Engineer: What is the target?

Analyst: A VapC family toxin from a type II toxin-antitoxin system of a Euryarchaeota archaeon, possibly just one domain of it. The site spans two helical stretches and neighboring loops and strands.

Engineer: Here is the target sequence: MKTFDSWAWIEYLKGSKAGAIVRAMVESDEVLSTPAVCLAEIKGKYLSEGRDPEDPLRFVKSRTSIIDVDAGVAEEAADLKFDHGLHMVDALVLACARTLAADLVTGDRHFRGIDGVVMLES

And the starting 70-residue minibinder: QSSSSSRRLSRRQEIRFIKLNLENLEKGIKEYEELIKSGESSPELKEFLEIFERVTKKIRRRYERELKAS

In silico complex, binder last:
């Protein structure tokens, strides 16, 4: 089971070299999840570039289960933020992955060295 | 480090998430088919539909294996 953040999705959607590694997981029998906060980041990137986010968001919501931030996720995110010096959004993303015992797939260097993170290279 | 029991999903929970992925894929296939039938014809829609059809078959086989082994 894998959790994808916005970095992983954006690389997939633009067809980069790192995105090809993500594509292999998307097209496999892997069970995938996406934190709901990452939908905001994906939409925000498309809007800032003047692009229609509807197709990419539809793809993400259809291929994965969306993980909401409930009270338990929020409290765990505070611990992760404190323990790893993460920004709040990164901490929420990692907490979401941990609720499913899933590995977080990302290329965001802020996660480097954290257990349960699969780091992608560009 | 006490994470092993609290961070491990039960077999029932894993099967539930496999099923949720299947349900989302089936809804996505239906949505893409409706968009294409309504006259939308972007190359991306057809490619995404083909991806979801292939992935749904793979995940369904996995789901059936996990149910049989439980």
């Amino acid at each position: 089971m894998k959790t994808f953040d916005s970095w992983a999705w954006i690389e997939y959607l633009k067809g980069s070299k790192a995105g090809a590694i993500v594509r292999a997981m998307v097209e496999s029998d892997e069970v995938l999840s996406t934190p709901a906060v990452c939908l905001a980041e994906i939409k925000g990137k498309y809007l800032s570039e003047g692009r229609d986010p509807e197709d990419p968001l539809r793809f993400v919501k259809s291929r994965t289960s969306i993980i909401d931030v409930d009270a338990g996720v929020a409290e765990e995110a505070a611990d992760l933020k404190f323990d790893h010096g993460l920004h709040m959004v990164d901490a929420l993303v990692l907490a979401c992955a941990r609720t499913l015992a899933a590995d977080l797939v990302t290329g965001d260097r802020h996660f480097r060295g954290i257990d349960g993170v699969v780091m992608l290279e560009s | 480090q006490s994470s092993s029991s609290s961070r491990r999903l039960s077999r029932r929970q894993e099967i539930r998430f496999i099923k949720l992925n299947l349900e989302n894929l089936e809804k996505g296939i239906k949505e893409y088919e409706e968009l294409i039938k309504s006259g939308e014809s972007s190359p991306e829609l057809k490619e995404f539909l083909e991806i979801f059809e292939r992935v749904t078959k793979k995940i369904r086989r996995r789901y059936e294996r996990e149910l049989k082994a439980s």

How do they meet?

Analyst: The binder's first helix lies against target M1, V31, R58, S62 and R63, and its second against R23, E27, D29 and F59. Every structure and effect on binding here is computed, not measured.

Engineer: What does the first trial, L45V/F52L, do?

Analyst: It is predicted to stabilize the complex and becomes the running best. Binder V45 rests against target D55, where leucine had no lasting contact, and L52 keeps phenylalanine's partners, target F59, S62 and R63. Binder F48 also gains target D55, and I51 gains F59. Smaller side chains may let the second helix settle closer, though neither mutation is isolated.

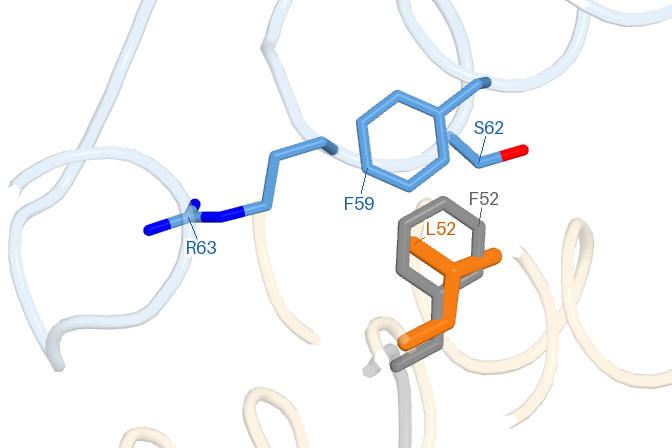
F52L beside target F59, S62 and R63, with the old side chain gray, the new one orange and target residues blue. Throughout, dashed lines are the polar contacts of just the one model drawn; the text goes by what most predictions agree on, which may be fewer bonds.

Engineer: On that design, L25S/G28Y/F48L?

Analyst: Predicted affinity is essentially unchanged, so the running best stays. Binder S25 loses target R63, and L48 keeps F59 but gives up L13, D55 and P56. Binder Y28 adds packing against target R58, K61 and S62, perhaps compensating.

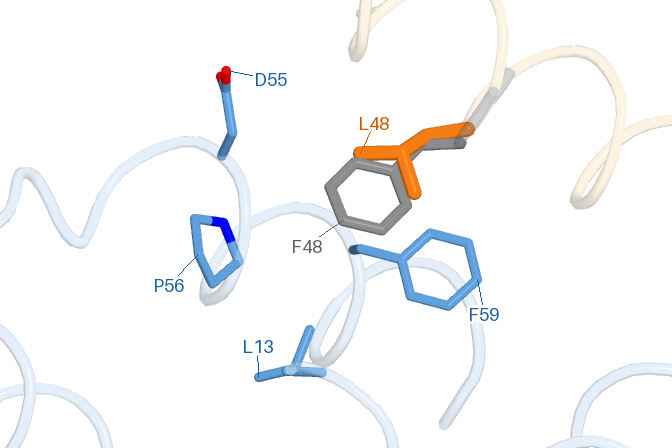
F48L with target L13, D55, P56 and F59.

Engineer: And G28L/F48S?

Analyst: That scores far below the running best. Binder L28 reaches target R58 and S62, but S48 has no stable contact. Serine probably leaves uncovered the hydrophobic patch at target F59, which leucine still reached, although G28L may contribute.

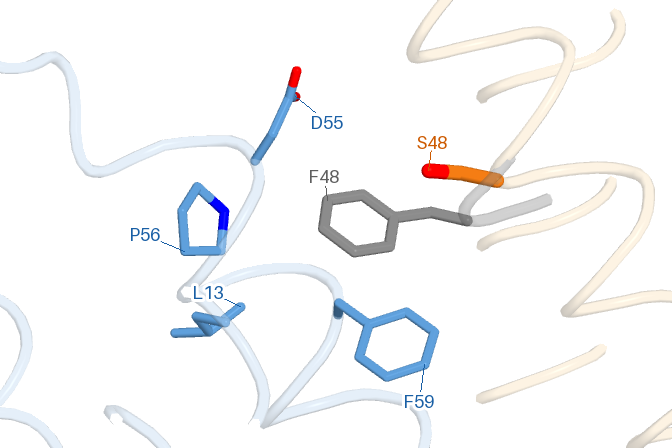
F48S with target L13, D55, P56 and F59.

Engineer: What about N24K/I51Y?

Analyst: The calculation strongly disfavors it. Binder K24 loses asparagine's hydrogen bond to the target T64 backbone. Binder Y51 hydrogen-bonds to target R23 and stays on E27 but leaves F59, and binder N21 and L25 lose hydrogen bonds too. Either mutation could be responsible.

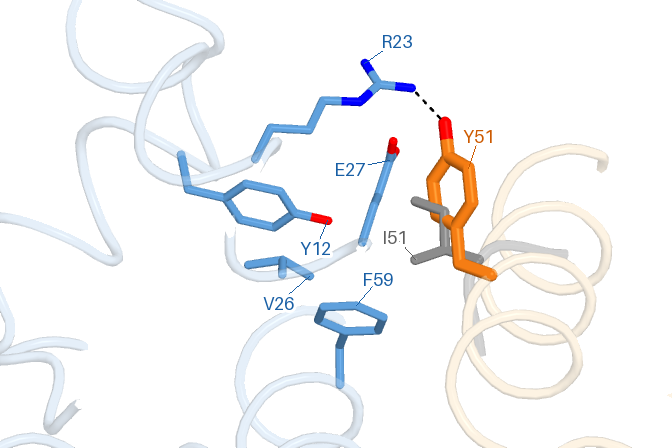
I51Y with target Y12, R23, V26, E27 and F59.

Engineer: Suppose the combination is E31Y/I51Y/I59S.

Analyst: Predicted affinity decreases sharply. Binder Y31 still lies on target R58 but cannot form glutamate's salt bridge, and S59 only grazes target D29. Binder Y51 bonds to target R23 and this time keeps F59, so losing that contact cannot explain both results.

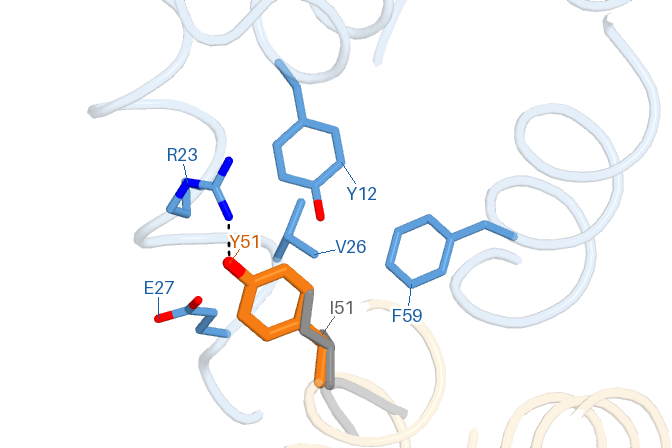
I51Y amid target Y12, R23, V26, E27 and F59.

Engineer: How does L9F/V55K fare?

Analyst: It is predicted to destabilize the complex greatly. Binder F9 keeps target M1 and L100, while K55 keeps target E27 and R63 and adds a hydrogen bond to the E27 backbone. Binder L35 loses target R58. These contacts explain little, though lysine's charge may sit poorly beside target R63.

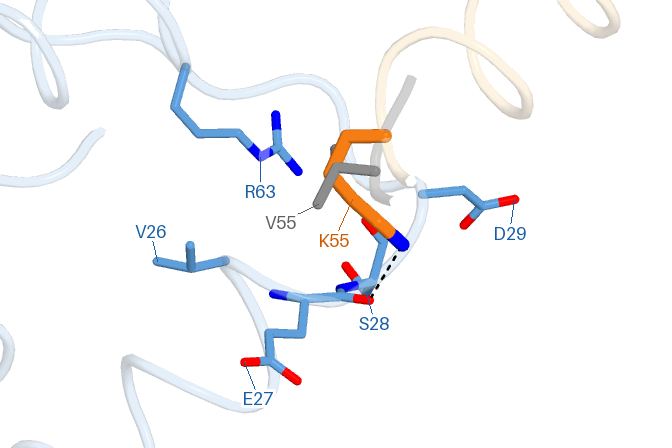
V55K with target V26, E27, S28, D29 and R63.

Engineer: Next, F17L/L35Y/F48W?

Analyst: It scores level with the running best and is not kept. Binder L17 preserves packing on target M1 and L100, and Y35 stays on R58 while adding a hydrogen bond to D55. Binder W48 loses target D55 and P56 but still covers L13 and F59, as a large hydrophobic ring can.

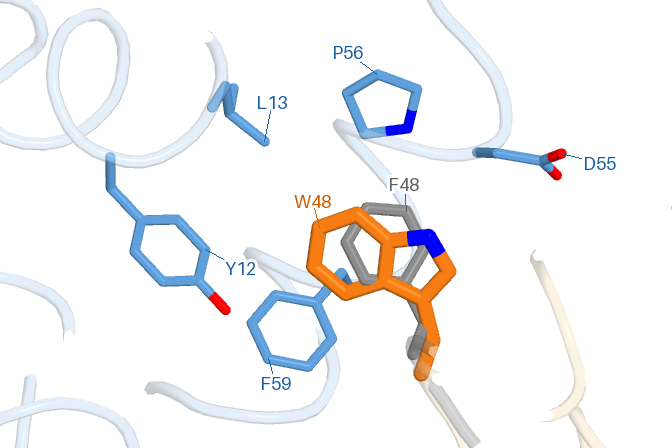
F48W with target Y12, L13, D55, P56 and F59.

Engineer: What happens with N24T/Y32F/E40H?

Analyst: Predicted affinity increases, making this the new running best. In the binder's loop, H40 packs against and hydrogen-bonds to target D55, which glutamate did not engage. Binder F32 stays on target R58 and F59 without tyrosine's hydrogen bonds, and T24 keeps S62 but drops the bond to T64. Replacing an acid with a hydrogen-bond donor near an aspartate is a plausible cause, but the mutations share the credit.

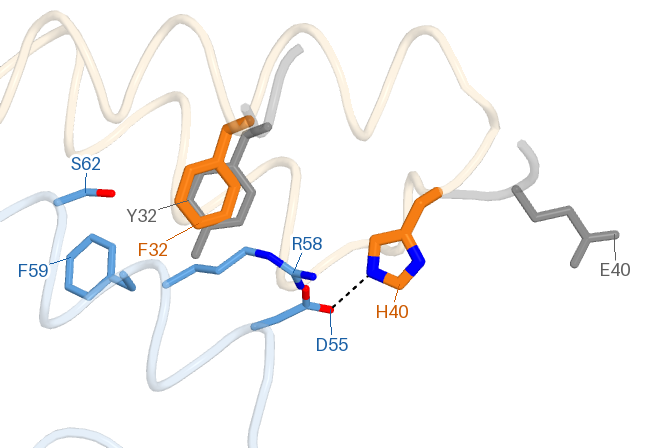
Y32F and E40H with target D55, R58, F59 and S62.

Engineer: From there, F32S/V55D?

Analyst: Predicted affinity is lower. Binder S32 loses target F59 and only brushes R58. Binder D55 forms a salt bridge with target R63 but leaves E27, and binder E47 loses its bridge to R23. The new charge pair apparently cannot repay these losses.

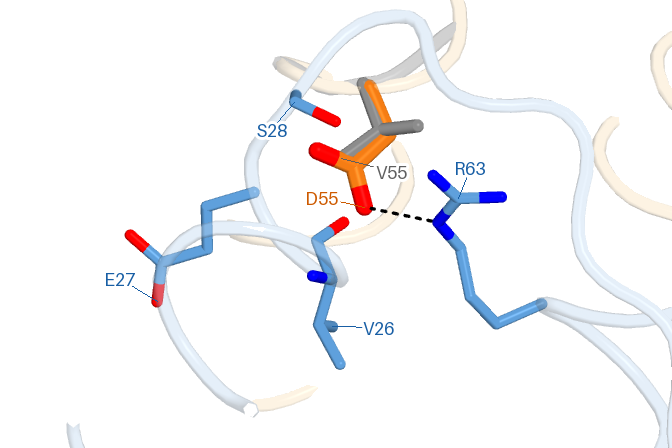
V55D with target V26, E27, S28 and R63.

Engineer: And S4N/F17V/N21L?

Analyst: The calculation neither favors nor disfavors it, so nothing carries forward. Binder N4 loses a marginal contact with target D115, and V17 keeps M1 but not L100. Binder L21 stays on target V31 and trades hydrogen bonds with R63 for packing on T64, suggesting those bonds are dispensable.

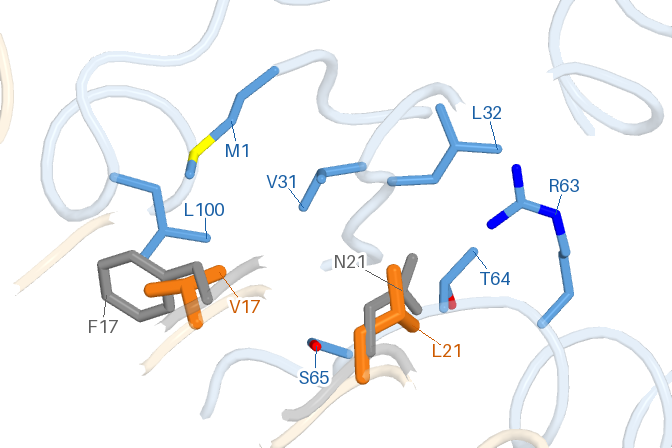
N21L and F17V with target M1, V31, L32, R63, T64, S65 and L100.

Engineer: What of N21A/E31D/R62K?

Analyst: Predicted affinity holds about steady, and the running best remains. Binder A21 retains only target V31, and the shorter D31 no longer reaches target R58. Binder K62 keeps arginine's contacts with target D29 and adds a salt bridge, possibly offsetting the one lost at R58.

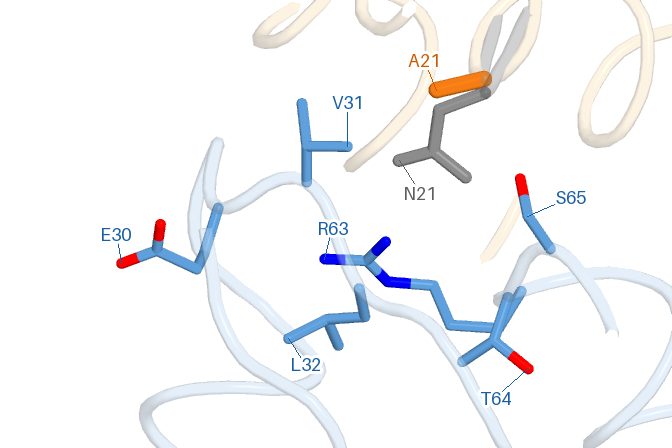
N21A with target E30, V31, L32, R63, T64 and S65.

Engineer: Then S4N/R7N/R62V?

Analyst: It scores about the same and is set aside. Binder positions 4 and 7 give up only faint contacts. Binder V62 still lies against target D29 without the backbone hydrogen bond, and binder R65 loses its salt bridge there. That polar network seems to contribute little.

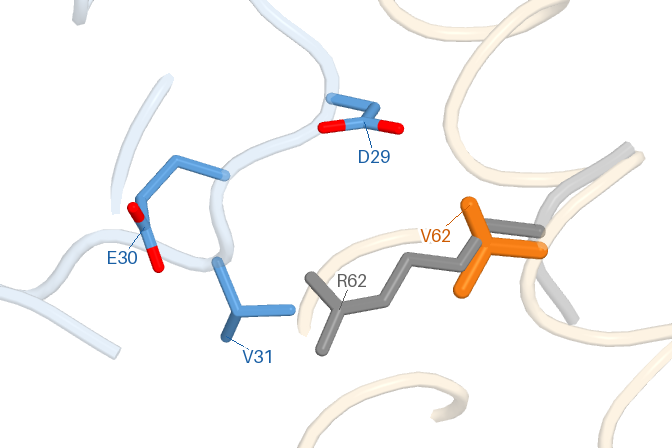
R62V with target D29, E30 and V31.

Engineer: And S4N/R7Y?

Analyst: No real change in predicted affinity, or in the running best. Binder N4 leaves target D115, and Y7 skims A101, where arginine skimmed both R98 and A101. These positions appear peripheral.

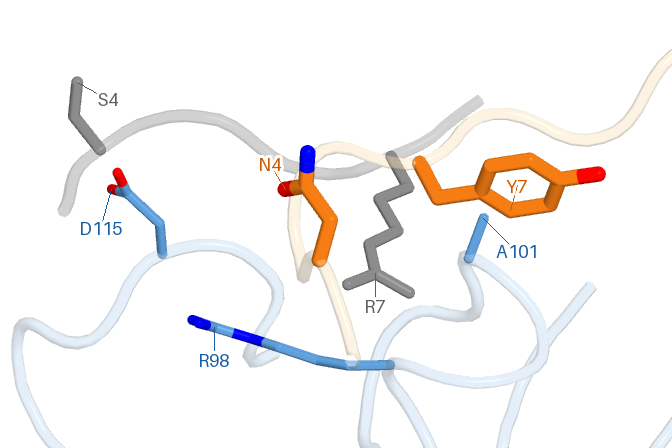
R7Y and S4N with target R98, A101 and D115.

Engineer: How about S3A/F17A/T24N?

Analyst: It ties with the running best, which stays. Binder position 3 remains off the target, and A17 keeps target M1 while losing L100. Binder N24 regains its bond to the target T64 backbone, and earlier hydrogen bonds from binder N21 and L25 return. This hints that threonine was not central to the earlier gain.

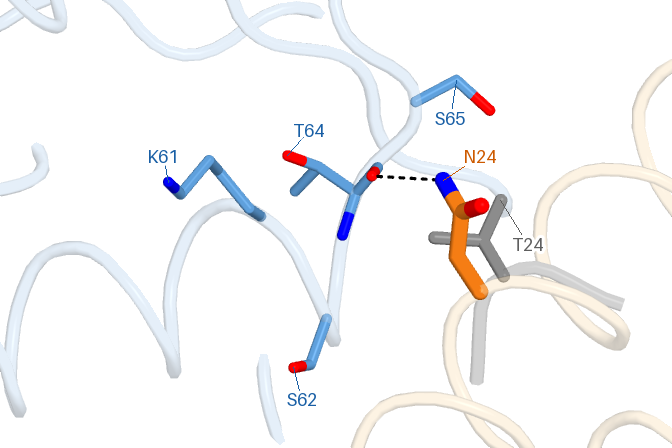
T24N with target K61, S62, T64 and S65.

Engineer: What does L9N/L25H/I51Y give?

Analyst: Much lower predicted affinity. Binder N9 loses leucine's packing on target M1, L100 and A101, although H25 adds hydrogen bonds to R63. Binder Y51 again bonds to target R23, while binder E47 loses its salt bridge to that arginine. Tyrosine may be too bulky here: it recurs in large predicted losses, though never alone.

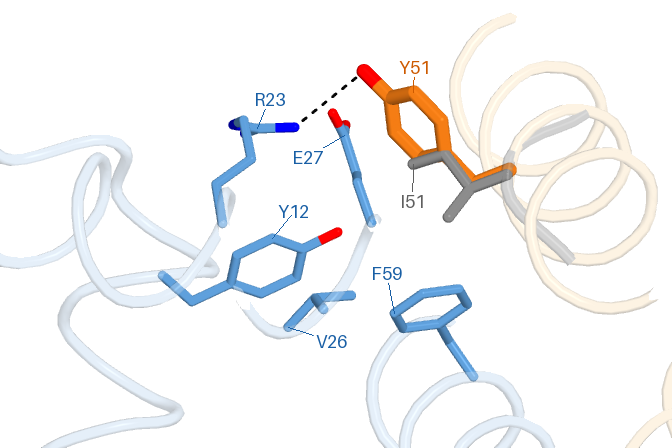
I51Y among target Y12, R23, V26, E27 and F59.

Engineer: And L25M/R65Q?

Analyst: The calculation has no preference, so the running best stands. Binder M25 rests on target R63 as leucine did, a conservative hydrophobic swap. Binder Q65 loses the salt bridge to target D29, which again looks expendable.

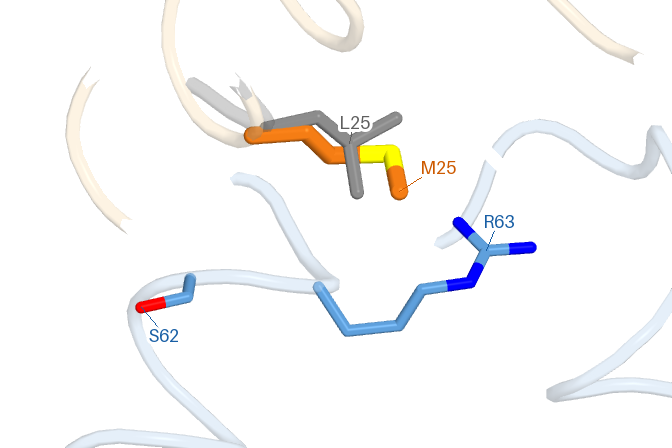
L25M with target S62 and R63.

Engineer: What about S3K/L25N/E47K?

Analyst: Predicted affinity is similar, and the mutations are not kept. Binder K3 makes no lasting contact, while N25 stays on target R63 and gains a backbone-to-backbone hydrogen bond with S62. Binder K47 loses the salt bridge to target R23, so that pair is probably not essential.

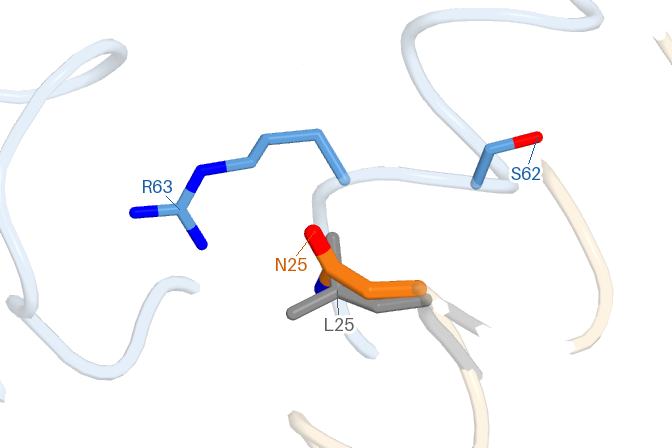
L25N with target S62 and R63.

Engineer: Take R7K/E44Q/V45K.

Analyst: It scores alongside the running best without replacing it. Binder K7 only grazes target A101. Binder Q44 removes a negative charge near target D55, and K45 forms a salt bridge with that aspartate, but binder H40 loses hold of it. One partner may simply replace another.

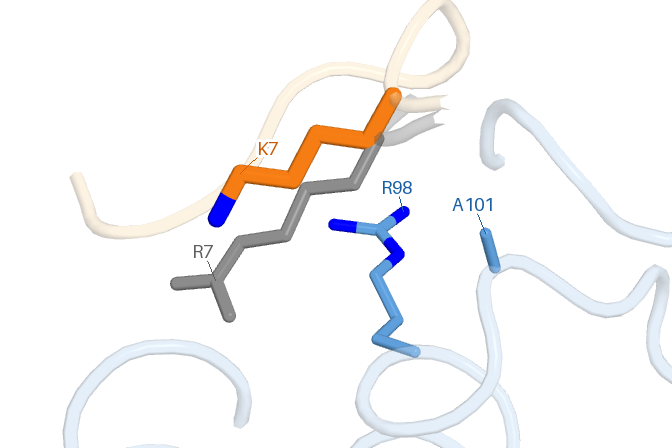
R7K with target R98 and A101.

Engineer: And E44Q/V45L/F48W?

Analyst: It is predicted to leave the complex about as stable, so the running best stays. Binder Q44 again removes the like charge near target D55, and L45 packs there as valine did. Binder W48 keeps all of phenylalanine's partners and adds a hydrogen bond to target Y12, with no evident net benefit.

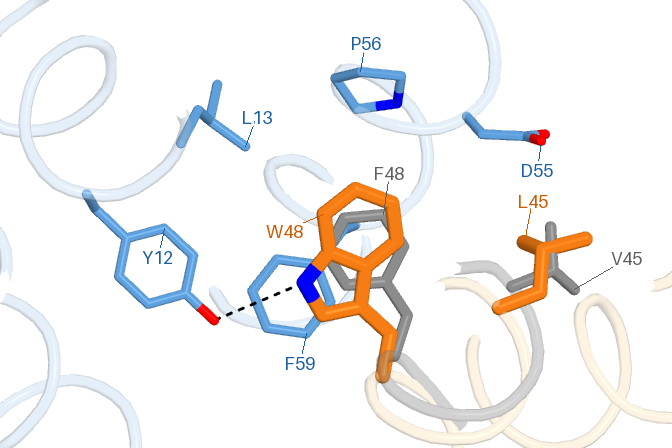
F48W and V45L with target Y12, L13, D55, P56 and F59.

Engineer: Which design is best overall?

Analyst: The one carrying N24T/Y32F/E40H/L45V/F52L. It scores far above the start, with a confidently predicted interface. Its sequence: QSSSSSRRLSRRQEIRFIKLNLETLEKGIKEFEELIKSGHSSPEVKEFLEILERVTKKIRRRYERELKAS

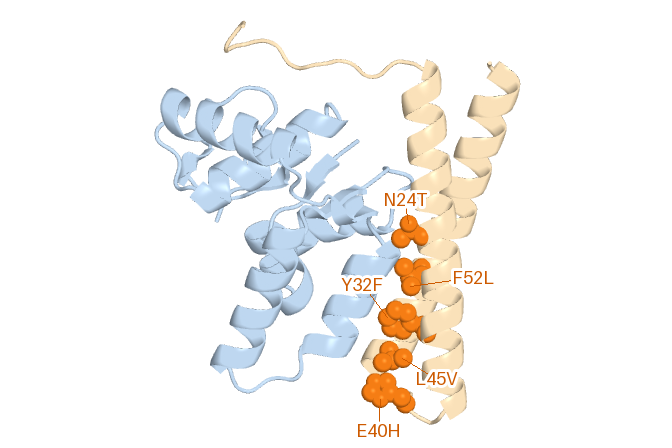
The final complex, target pale blue and binder pale orange, with side chains that differ from the start as orange spheres.

Engineer: So what does this target want from a binder?

Analyst: The predictions favor hydrophobic cover around target F59 and the neighboring arginines, R58 and R63. In the binder, that means a large nonpolar residue at 48 (phenylalanine, tryptophan or leucine), an aromatic ring at 32, and compact aliphatic side chains such as I51, L52 and V55. They also favor engaging target D55, as binder H40 and V45 do, and keeping binder L9 against target M1 and L100.

Binder positions 3, 4, 7, 17, 21 and 25 appear tolerant, as do the charged residues at 47, 62 and 65, and extra hydrogen bonds or salt bridges seldom raise predicted affinity. The predictions argue against tyrosine at binder 51, either charge at 55, serine at 32 or 48, and replacing L9, although each of those changes comes with other mutations that may share the blame.